# Shaping a minibinder against MobB

The target was a Bacillales protein containing a molybdopterin-guanine dinucleotide biosynthesis protein B (MobB) domain. Its site offered exposed strand edges, a hydrophobic helix face and a histidine-rich loop.

Target sequence: MDVMKVLHVIGFKNSGKTTLIARWVQLLQQKGLEVAVLKHHGHAESLAMPDASTDSMQFFYKGAMVSVAAGGGSTQLMMNKEMPFETLKELAATGHPDILFIEGYKKEKGDKIVLLRDGEDWQSLQSVQGLQLIVGCTEVSSDLPKIATREEGALLDRWLLEWLGKDDIVNETI

Starting minibinder, 66 residues: SYLMVVESDGAGQVYIQIRPNGDDDDEESREQLEDVFEEIMDFLAEVLEDDDDDDRRRRRRRRRDD

Folding the sequences together gives this model.
């Protein structure tokens, strides 16, 4: 049974969410896993960057429903379409990844890790449902596992692989 | 293999990026990306079709109220 694993990474702005997800994407891809990312945060880069993308952005800002740009080995799609979380999750699952990382969407159900900048972040985030790991501050009151800083990469990677491996190891037994 | 990133601003804009994983630039990797892209386009076509039907039902209800 190939069941996609889903993990939310939550925290306030500048808590290190994107950096951690990028680290884990690289780690898991090096292990041969297919990875997808769903991010709730407003804008991709709001700055217009390469000139080659300028025409695509003009079409998009003029109201085109979909704008497609291809180059540099990647394909980019921009859409003027409001989508609920479950639809976005299905979209991200289209390629049947082994794992989907979700940056944000703290009010949605699912396993989550929380990145804290300090103890005050915990006051706002301790009631979030589905928390599995606290990162960035160990001085908070909780029975959850804790990793002291976002810079403990080896500990973070080990936690992730154990979280993944509980299901994958069982499924690989003959 | 490939990486797919979906970003949403929660207010009507969605950004999707699909790129090959690492240095995978062989025929199998290109075929995989093409297959995934086709599945994405089929999915999006269904989403756009459902939204259009909802708009028609709302417009018909307004006309009946007139």

The binder's first strand paired with target Val37, Lys39 and His41, and its second with target Thr75, Leu77, Met79 and Lys81. Its helix lay against target Thr87, Glu90 and Leu91. None of these binders was made or assayed; structures and binding effects alike are predictions.

## Met4Ser and Glu7Asp

Binder Met4 paired with the backbone of target Val37 and touched Leu91 and Ala92, while Glu7 rested on target Lys39. Predicted affinity was lower, and the start remained the working design. The variant could not be placed reliably, perhaps for want of methionine's hydrophobic bulk, though either mutation could have been responsible.

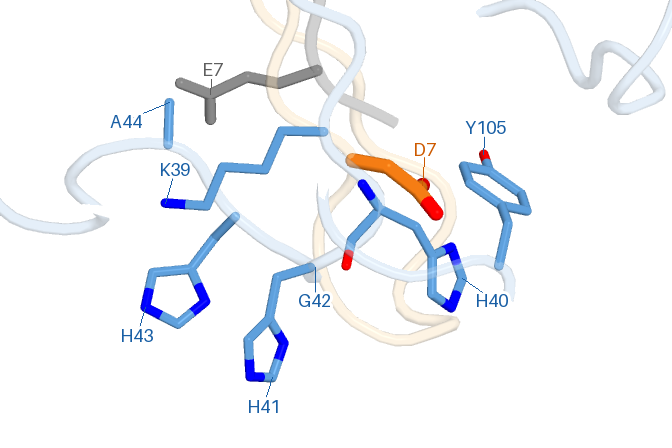
Glu7Asp, overlaid on the earlier pose, with the old side chain gray, the new one orange and target residues, including Lys39 and His41, blue. These views use one predicted model apiece and draw its polar contacts as dashes; a bond that most other predictions lack is treated as absent in the text.

## Val6Ile, Ser8Ala and Leu44Ala

Binder Val6 touched target Leu38, Leu91 and Ala92; Ser8 met target Leu88, and Leu44 target Met79. Predicted binding was essentially unchanged, and the variant was set aside. The replacements kept those contacts, suggesting some latitude in side-chain size.

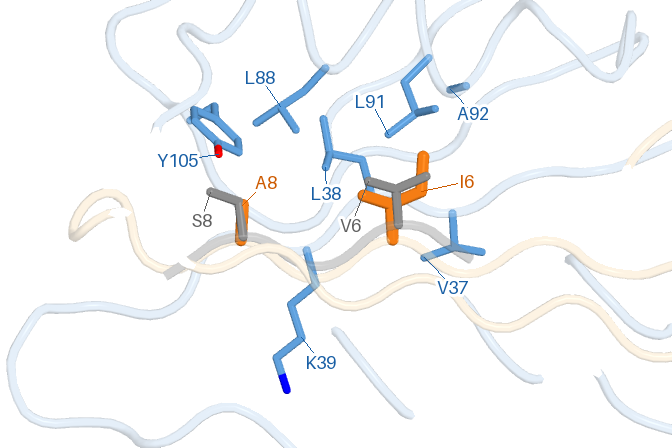
Val6Ile and Ser8Ala near target Leu38, Leu88, Leu91 and Ala92.

## Val6Ile, Glu39Ala and Ile40Ala

Binder Val6 sat in that hydrophobic patch, while in the helix Glu39 grazed target Thr94 and His96, and Ile40 target Leu91 and Thr94. The combination was predicted to improve binding and became the working design. Ile6 kept valine's partners, and binder Ala39, Met41 and Leu44 gained contact with target Thr94, Leu77 and Met83, respectively. Smaller side chains may have let the helix settle closer.

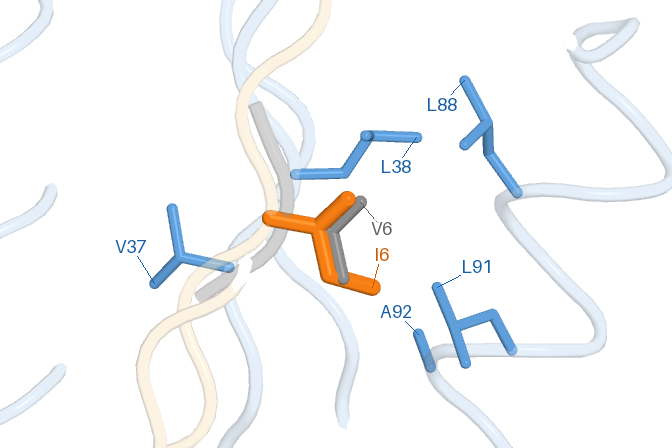
Val6Ile among target Leu38, Leu91 and Ala92.

## Asp9Thr

Binder Asp9, on the first strand, only brushed target His40 and His41. Threonine left predicted affinity about the same and was not adopted. It reached target Ala44 and Leu47, apparently to little advantage.

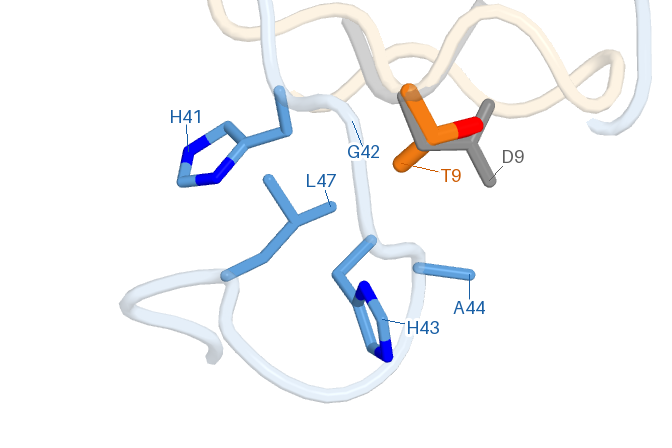
Asp9Thr beside target His41, Ala44 and Leu47.

## Tyr15Trp, Gln32Glu and Leu33Tyr

Binder Tyr15 hydrogen-bonded to target Ala48 and Gln76, and Gln32 to target Glu34; Leu33 skimmed target Gly73. These mutations were predicted to impair binding and were dropped. Trp15 lost tyrosine's hydrogen bonds and Glu32 brought a negative charge close to target Glu34, probably outweighing Tyr33's new bonding to target Thr75.

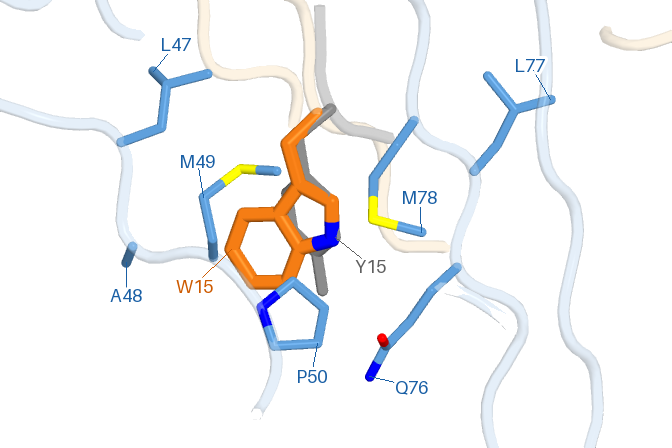
Tyr15Trp near target Ala48, Pro50, Gln76 and Met78.

## Leu3Ile, Val5Leu and Leu33Ile

Binder Leu3 and Val5 rested on target Val25 and Val37, respectively, and Leu33 scarcely reached target Gly73. With predicted affinity similar, the working design stood. The conservative replacements preserved much the same contacts, which likely explained the indifference.

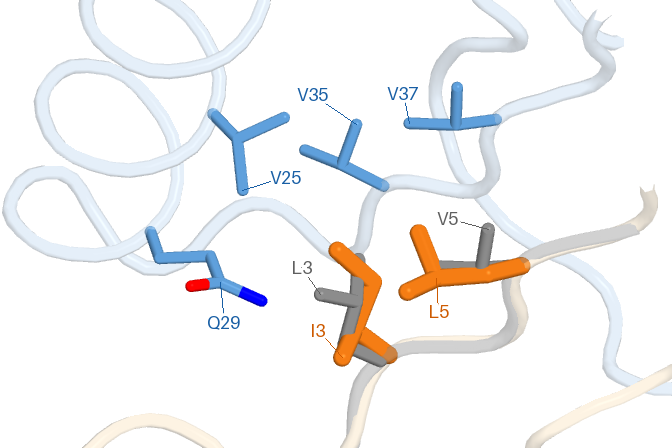
Leu3Ile and Val5Leu beside target Val25 and Val37.

## Met4Asn, Arg19Phe and Leu44Glu

Binder Met4 touched target Ala92, Arg19 touched target Ser74, and Leu44 nestled among target Leu77, Met79, Met83 and Leu91. Predicted affinity was far lower, and the variant was discarded. No dependable binding mode emerged. Burying glutamate among hydrophobic residues was a plausible cause, although it was not isolated.

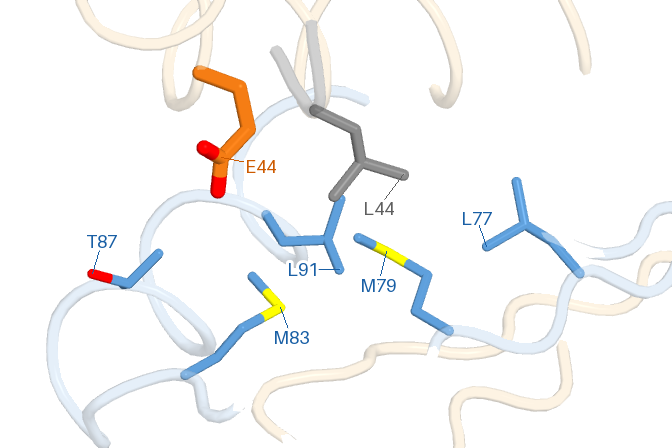
Leu44Glu, overlaid on the earlier pose, among target Leu77, Met79, Met83 and Leu91.

## Tyr2Asn and Ala40Phe

Binder Tyr2 lay against target Glu34 and hydrogen-bonded to the backbone of target Gly95; Ala40 grazed target Leu91 and Thr94. The pair was predicted to impair binding severely and was rejected. Its placement was uncertain, but asparagine may have lacked tyrosine's reach, or phenylalanine may have crowded the helix.

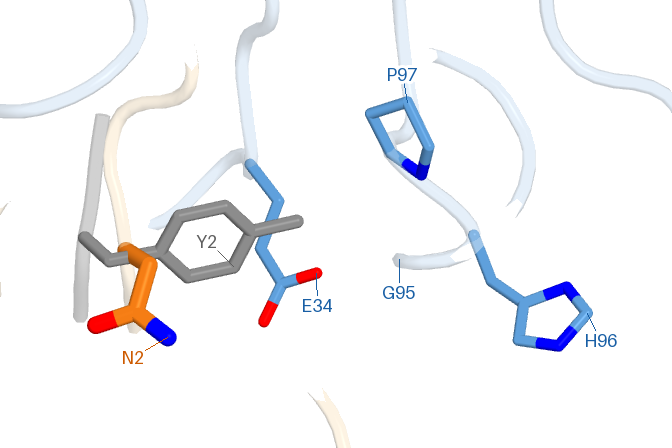
Tyr2Asn near target Glu34 and Gly95.

## Gly10Ser, Gln13Asn and Gln17Phe

Binder Gly10 brushed target His40, while Gln13 and Gln17 met target Phe60 and Gln76, respectively. Predicted binding hardly moved, so none was kept. Ser10 skirted the histidine loop, Asn13 switched to target Met78, and Phe17 added target Ser74, seemingly an even exchange.

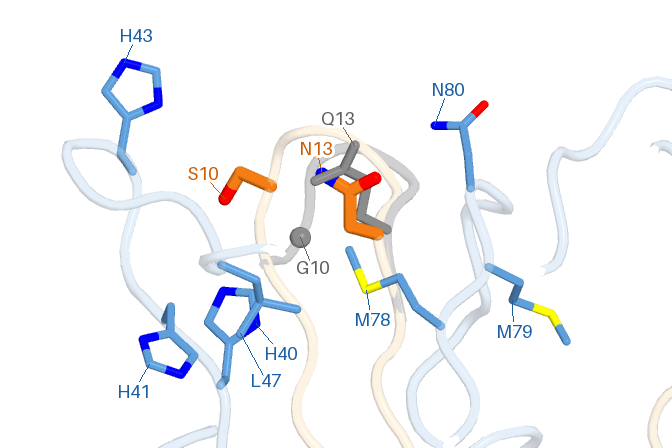
Gln13Asn and Gly10Ser near target His40, His41 and Met78.

## Gly10Asp and Pro20Leu

Gly10, in the turn between the binder's strands, lay just within reach of target His40; Pro20 touched target Gly73. Predicted affinity was higher, and both mutations entered the working design. Asp10 hydrogen-bonded to target His40, and Leu20 paired with the backbone of target Gly73. Leucine has the backbone NH that proline lacks, so longer strand pairing may have shared the credit with aspartate.

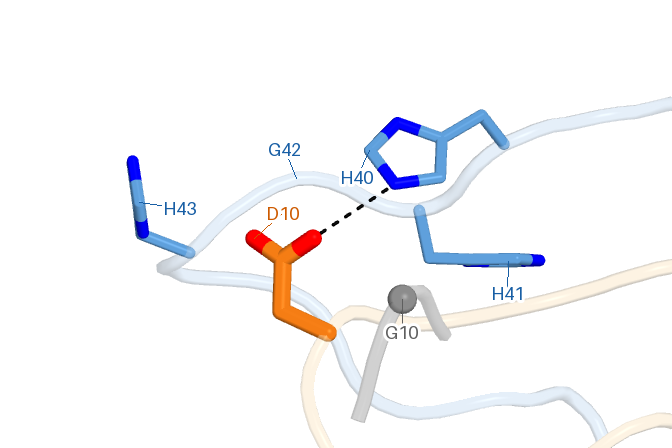
Gly10Asp beside target His40, His41, Gly42 and His43.

## Ala45Leu

Ala45, in the binder's helix, had no persistent contact with the target. Leucine made no appreciable difference to predicted affinity and was left out. It too found no partner, presumably lying too far from the interface.

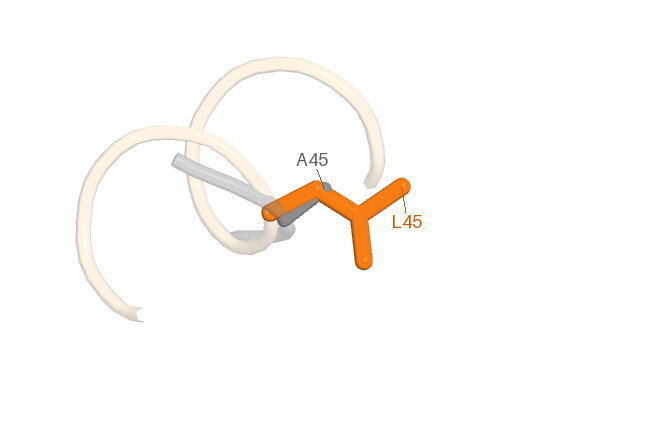
Ala45Leu, with no target residue near enough to draw.

## Asp9Leu, Phe43Met and Leu44Gly

Binder Asp9 touched target Leu47, Phe43 covered target Thr87, Glu90, Leu91 and Thr94, and Leu44 filled the patch around target Met79. Much lower predicted affinity ruled the variant out. It had no convincing bound arrangement; glycine may have both emptied the patch and loosened the binder's helix, possibly compounded by losing Phe43.

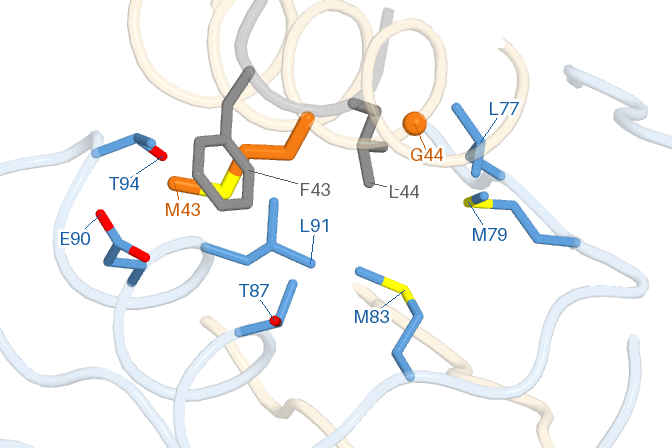
Phe43Met and Leu44Gly, overlaid on the earlier pose, near target Met79, Thr87 and Leu91.

## Tyr2Leu, Met4Tyr and Ser8Leu

On the binder's first strand, Tyr2 hydrogen-bonded to target Gln29 and Gly95, Met4 touched target Ala92, and Ser8 bonded to target Tyr105. The mutations were predicted to impair binding greatly and were abandoned. The complex could not be modelled reliably. Extra bulk at positions 4 and 8 may have obstructed strand pairing.

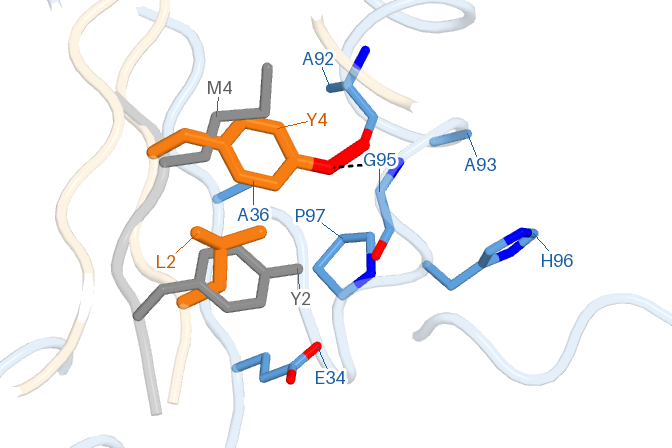
Met4Tyr and Tyr2Leu near target Glu34, Ala36, Ala92 and Gly95.

## Ser8Ala, Asp9Ala and Tyr15Arg

Binder Ser8 bonded to target Tyr105, Asp9 touched target Leu47, and Tyr15 lay on target Pro50, Gln76 and Met78. This variant had higher predicted affinity and became the working design. Ala8 met target Leu88, Arg15 bonded to the backbone of target Ala48, and binder Asp10 and Gln13 gained bonds to the backbones of target His41 and Leu47. Closer engagement of this loop probably helped, though no single mutation could be credited.

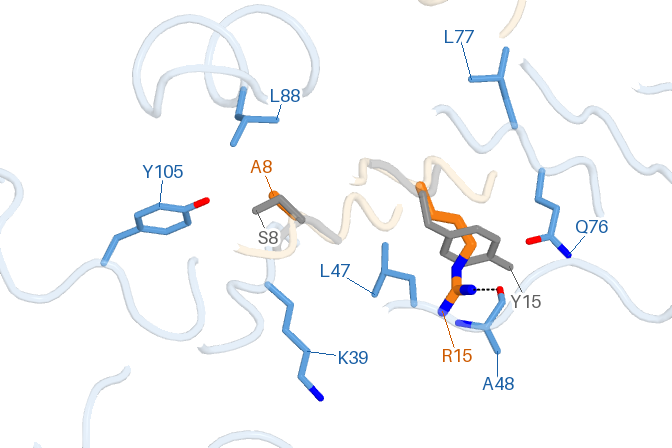
Tyr15Arg and Ser8Ala near target Leu47, Ala48, Gln76 and Leu88.

## Ile16Tyr

Binder Ile16 paired with the backbone of target Leu77 and touched target Leu91. Tyrosine was predicted to improve binding and was carried forward. It kept the same partners, while binder Met4 gained target Ala36 and binder Val5 lost target Val37. The ring may have filled space better, but the contacts did not explain the gain.

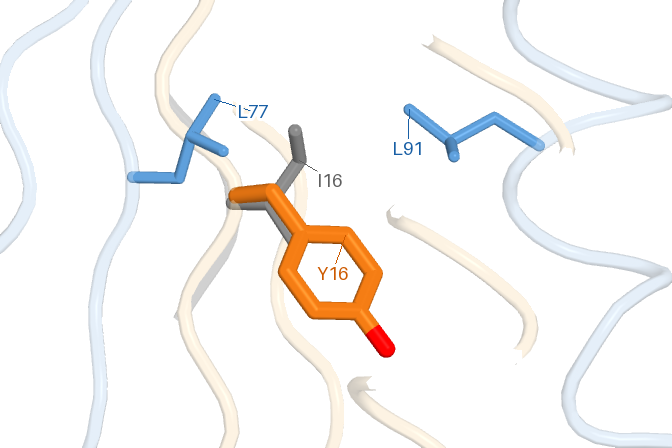
Ile16Tyr beside target Leu77 and Leu91.

## Gln13Trp, Val14Trp and Leu44Met

Binder Gln13 bonded to target Leu47, Val14 touched target Met83 and Leu88, and Leu44 occupied its hydrophobic patch. Predicted affinity came out lower, leaving the working design unchanged. The tryptophans spread over more surface, but the Leu47 bond vanished and Met44 retained only target Leu91. Their bulk may have displaced neighboring contacts.

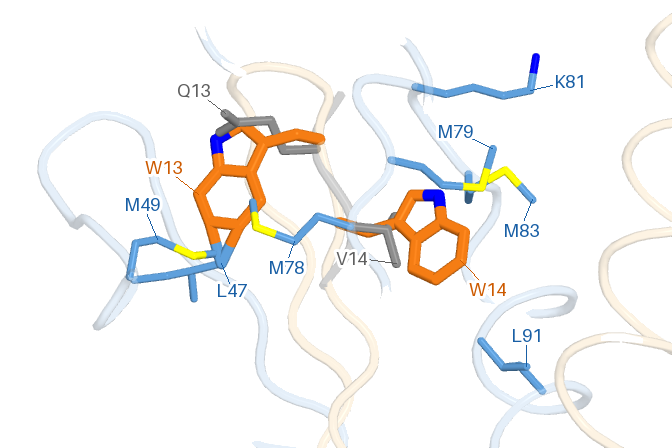
Val14Trp and Gln13Trp near target Leu47, Met78, Met79 and Met83.

## Ala9His, Arg19Leu and Ala40Asn

Binder Ala9 skimmed target His41, Glu45 and Leu47, Arg19 touched target Ser74, and Ala40 grazed target Leu91 and Thr94. A steep fall in predicted affinity excluded the variant. His9 bonded into the target loop and Asn40 to target Thr94, yet binder Gln13 and Arg15 lost target Leu47. Histidine may have disturbed the loop, or polar asparagine may have suited target Leu91 poorly.

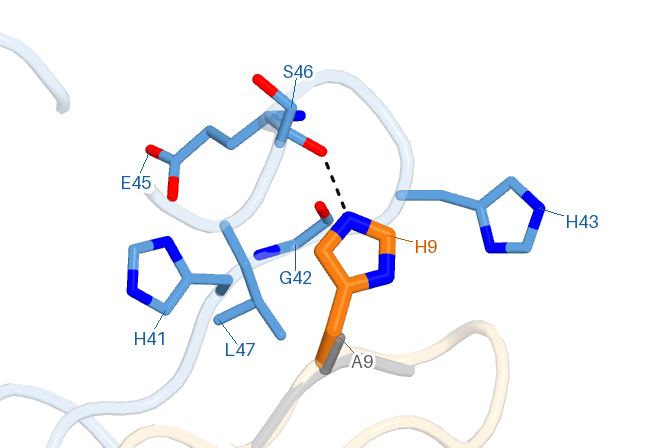
Ala9His beside target His41, Gly42, Glu45 and Leu47.

## Ile6Leu, Ile18Glu and Val47Ile

Binder Ile6 touched target Leu38, Leu91 and Ala92, Ile18 paired with target Thr75, and Val47 met target Thr87. The set was predicted to impair binding sharply and was not retained. Those contacts survived, although binder Gln17 lost its bond to target Ser74 and binder Phe37 lost target Leu77. Glutamate's charge and weaker strand preference may have mattered; the contacts hardly explained so large a drop.

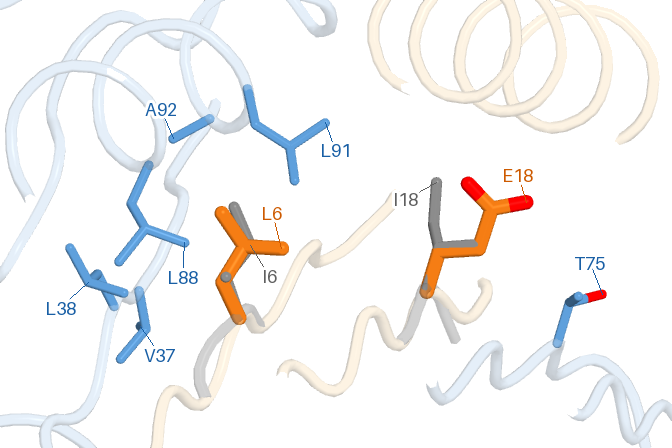
Ile6Leu and Ile18Glu near target Leu38, Thr75 and Leu91.

## Glu7Asp, Gln32Phe and Phe37Arg

Binder Glu7 hydrogen-bonded to target His41 and Gln32 to target Glu34, while Phe37 lay on target Thr75 and Leu77. Predicted affinity was lower, and the working design stayed. Asp7 preserved glutamate's contacts, but Phe32 lost target Glu34 and Arg37 lost target Leu77, making the helix mutations the likelier causes.

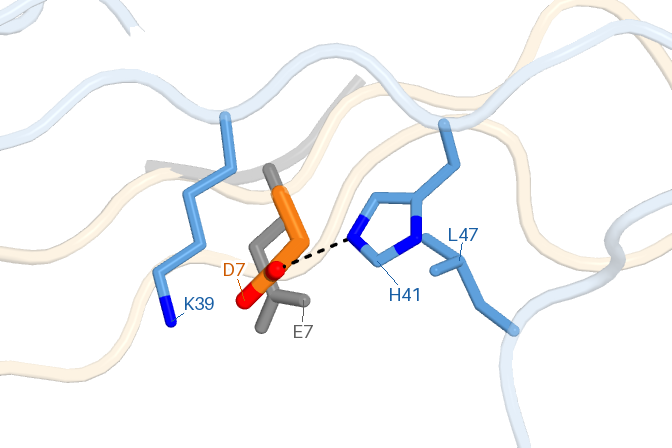
Glu7Asp beside target Lys39, His41 and Leu47.

## The resulting design

The best design carried Val6Ile, Ser8Ala, Asp9Ala, Gly10Asp, Tyr15Arg, Ile16Tyr, Pro20Leu, Glu39Ala and Ile40Ala. Its predicted affinity was far higher than the start's, and its interface was modelled with confidence.

Final sequence: SYLMVIEAADAGQVRYQIRLNGDDDDEESREQLEDVFEAAMDFLAEVLEDDDDDDRRRRRRRRRDD

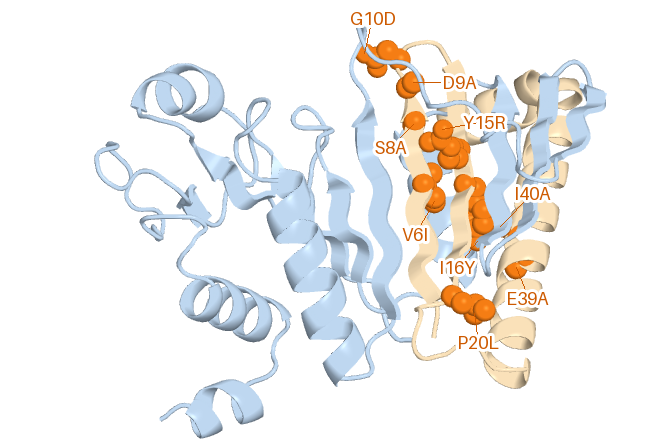
The final complex, with the target pale blue, the binder pale orange and side chains that differ from the start as orange spheres.

## What this target wants from a binder

The predictions favored backbone pairing along both target edges, through binder positions 4 to 10 and 12 to 20, with leucine rather than proline at 20. On the binder, Met4, Ile6, a small Ala8, Val14 and Tyr16 covered the hydrophobic surface, joined by Phe37, Phe43 and Leu44 from the helix. Of the gains, only Ile16Tyr was isolated. At the rim, the predictions favored hydrogen bonds from binder Tyr2, Asp10, Arg15 and Gln32 to target Gly95, His40, Ala48 and Glu34, respectively.

The changes to avoid were inferred from combined mutations: replacing binder Tyr2 or Met4, enlarging Ala40, putting charge at 18, 37 or 44, using glycine at 44, or facing target Glu34 with another acid. Bulky residues that added contacts while costing their neighbors others accompanied lower predicted affinity.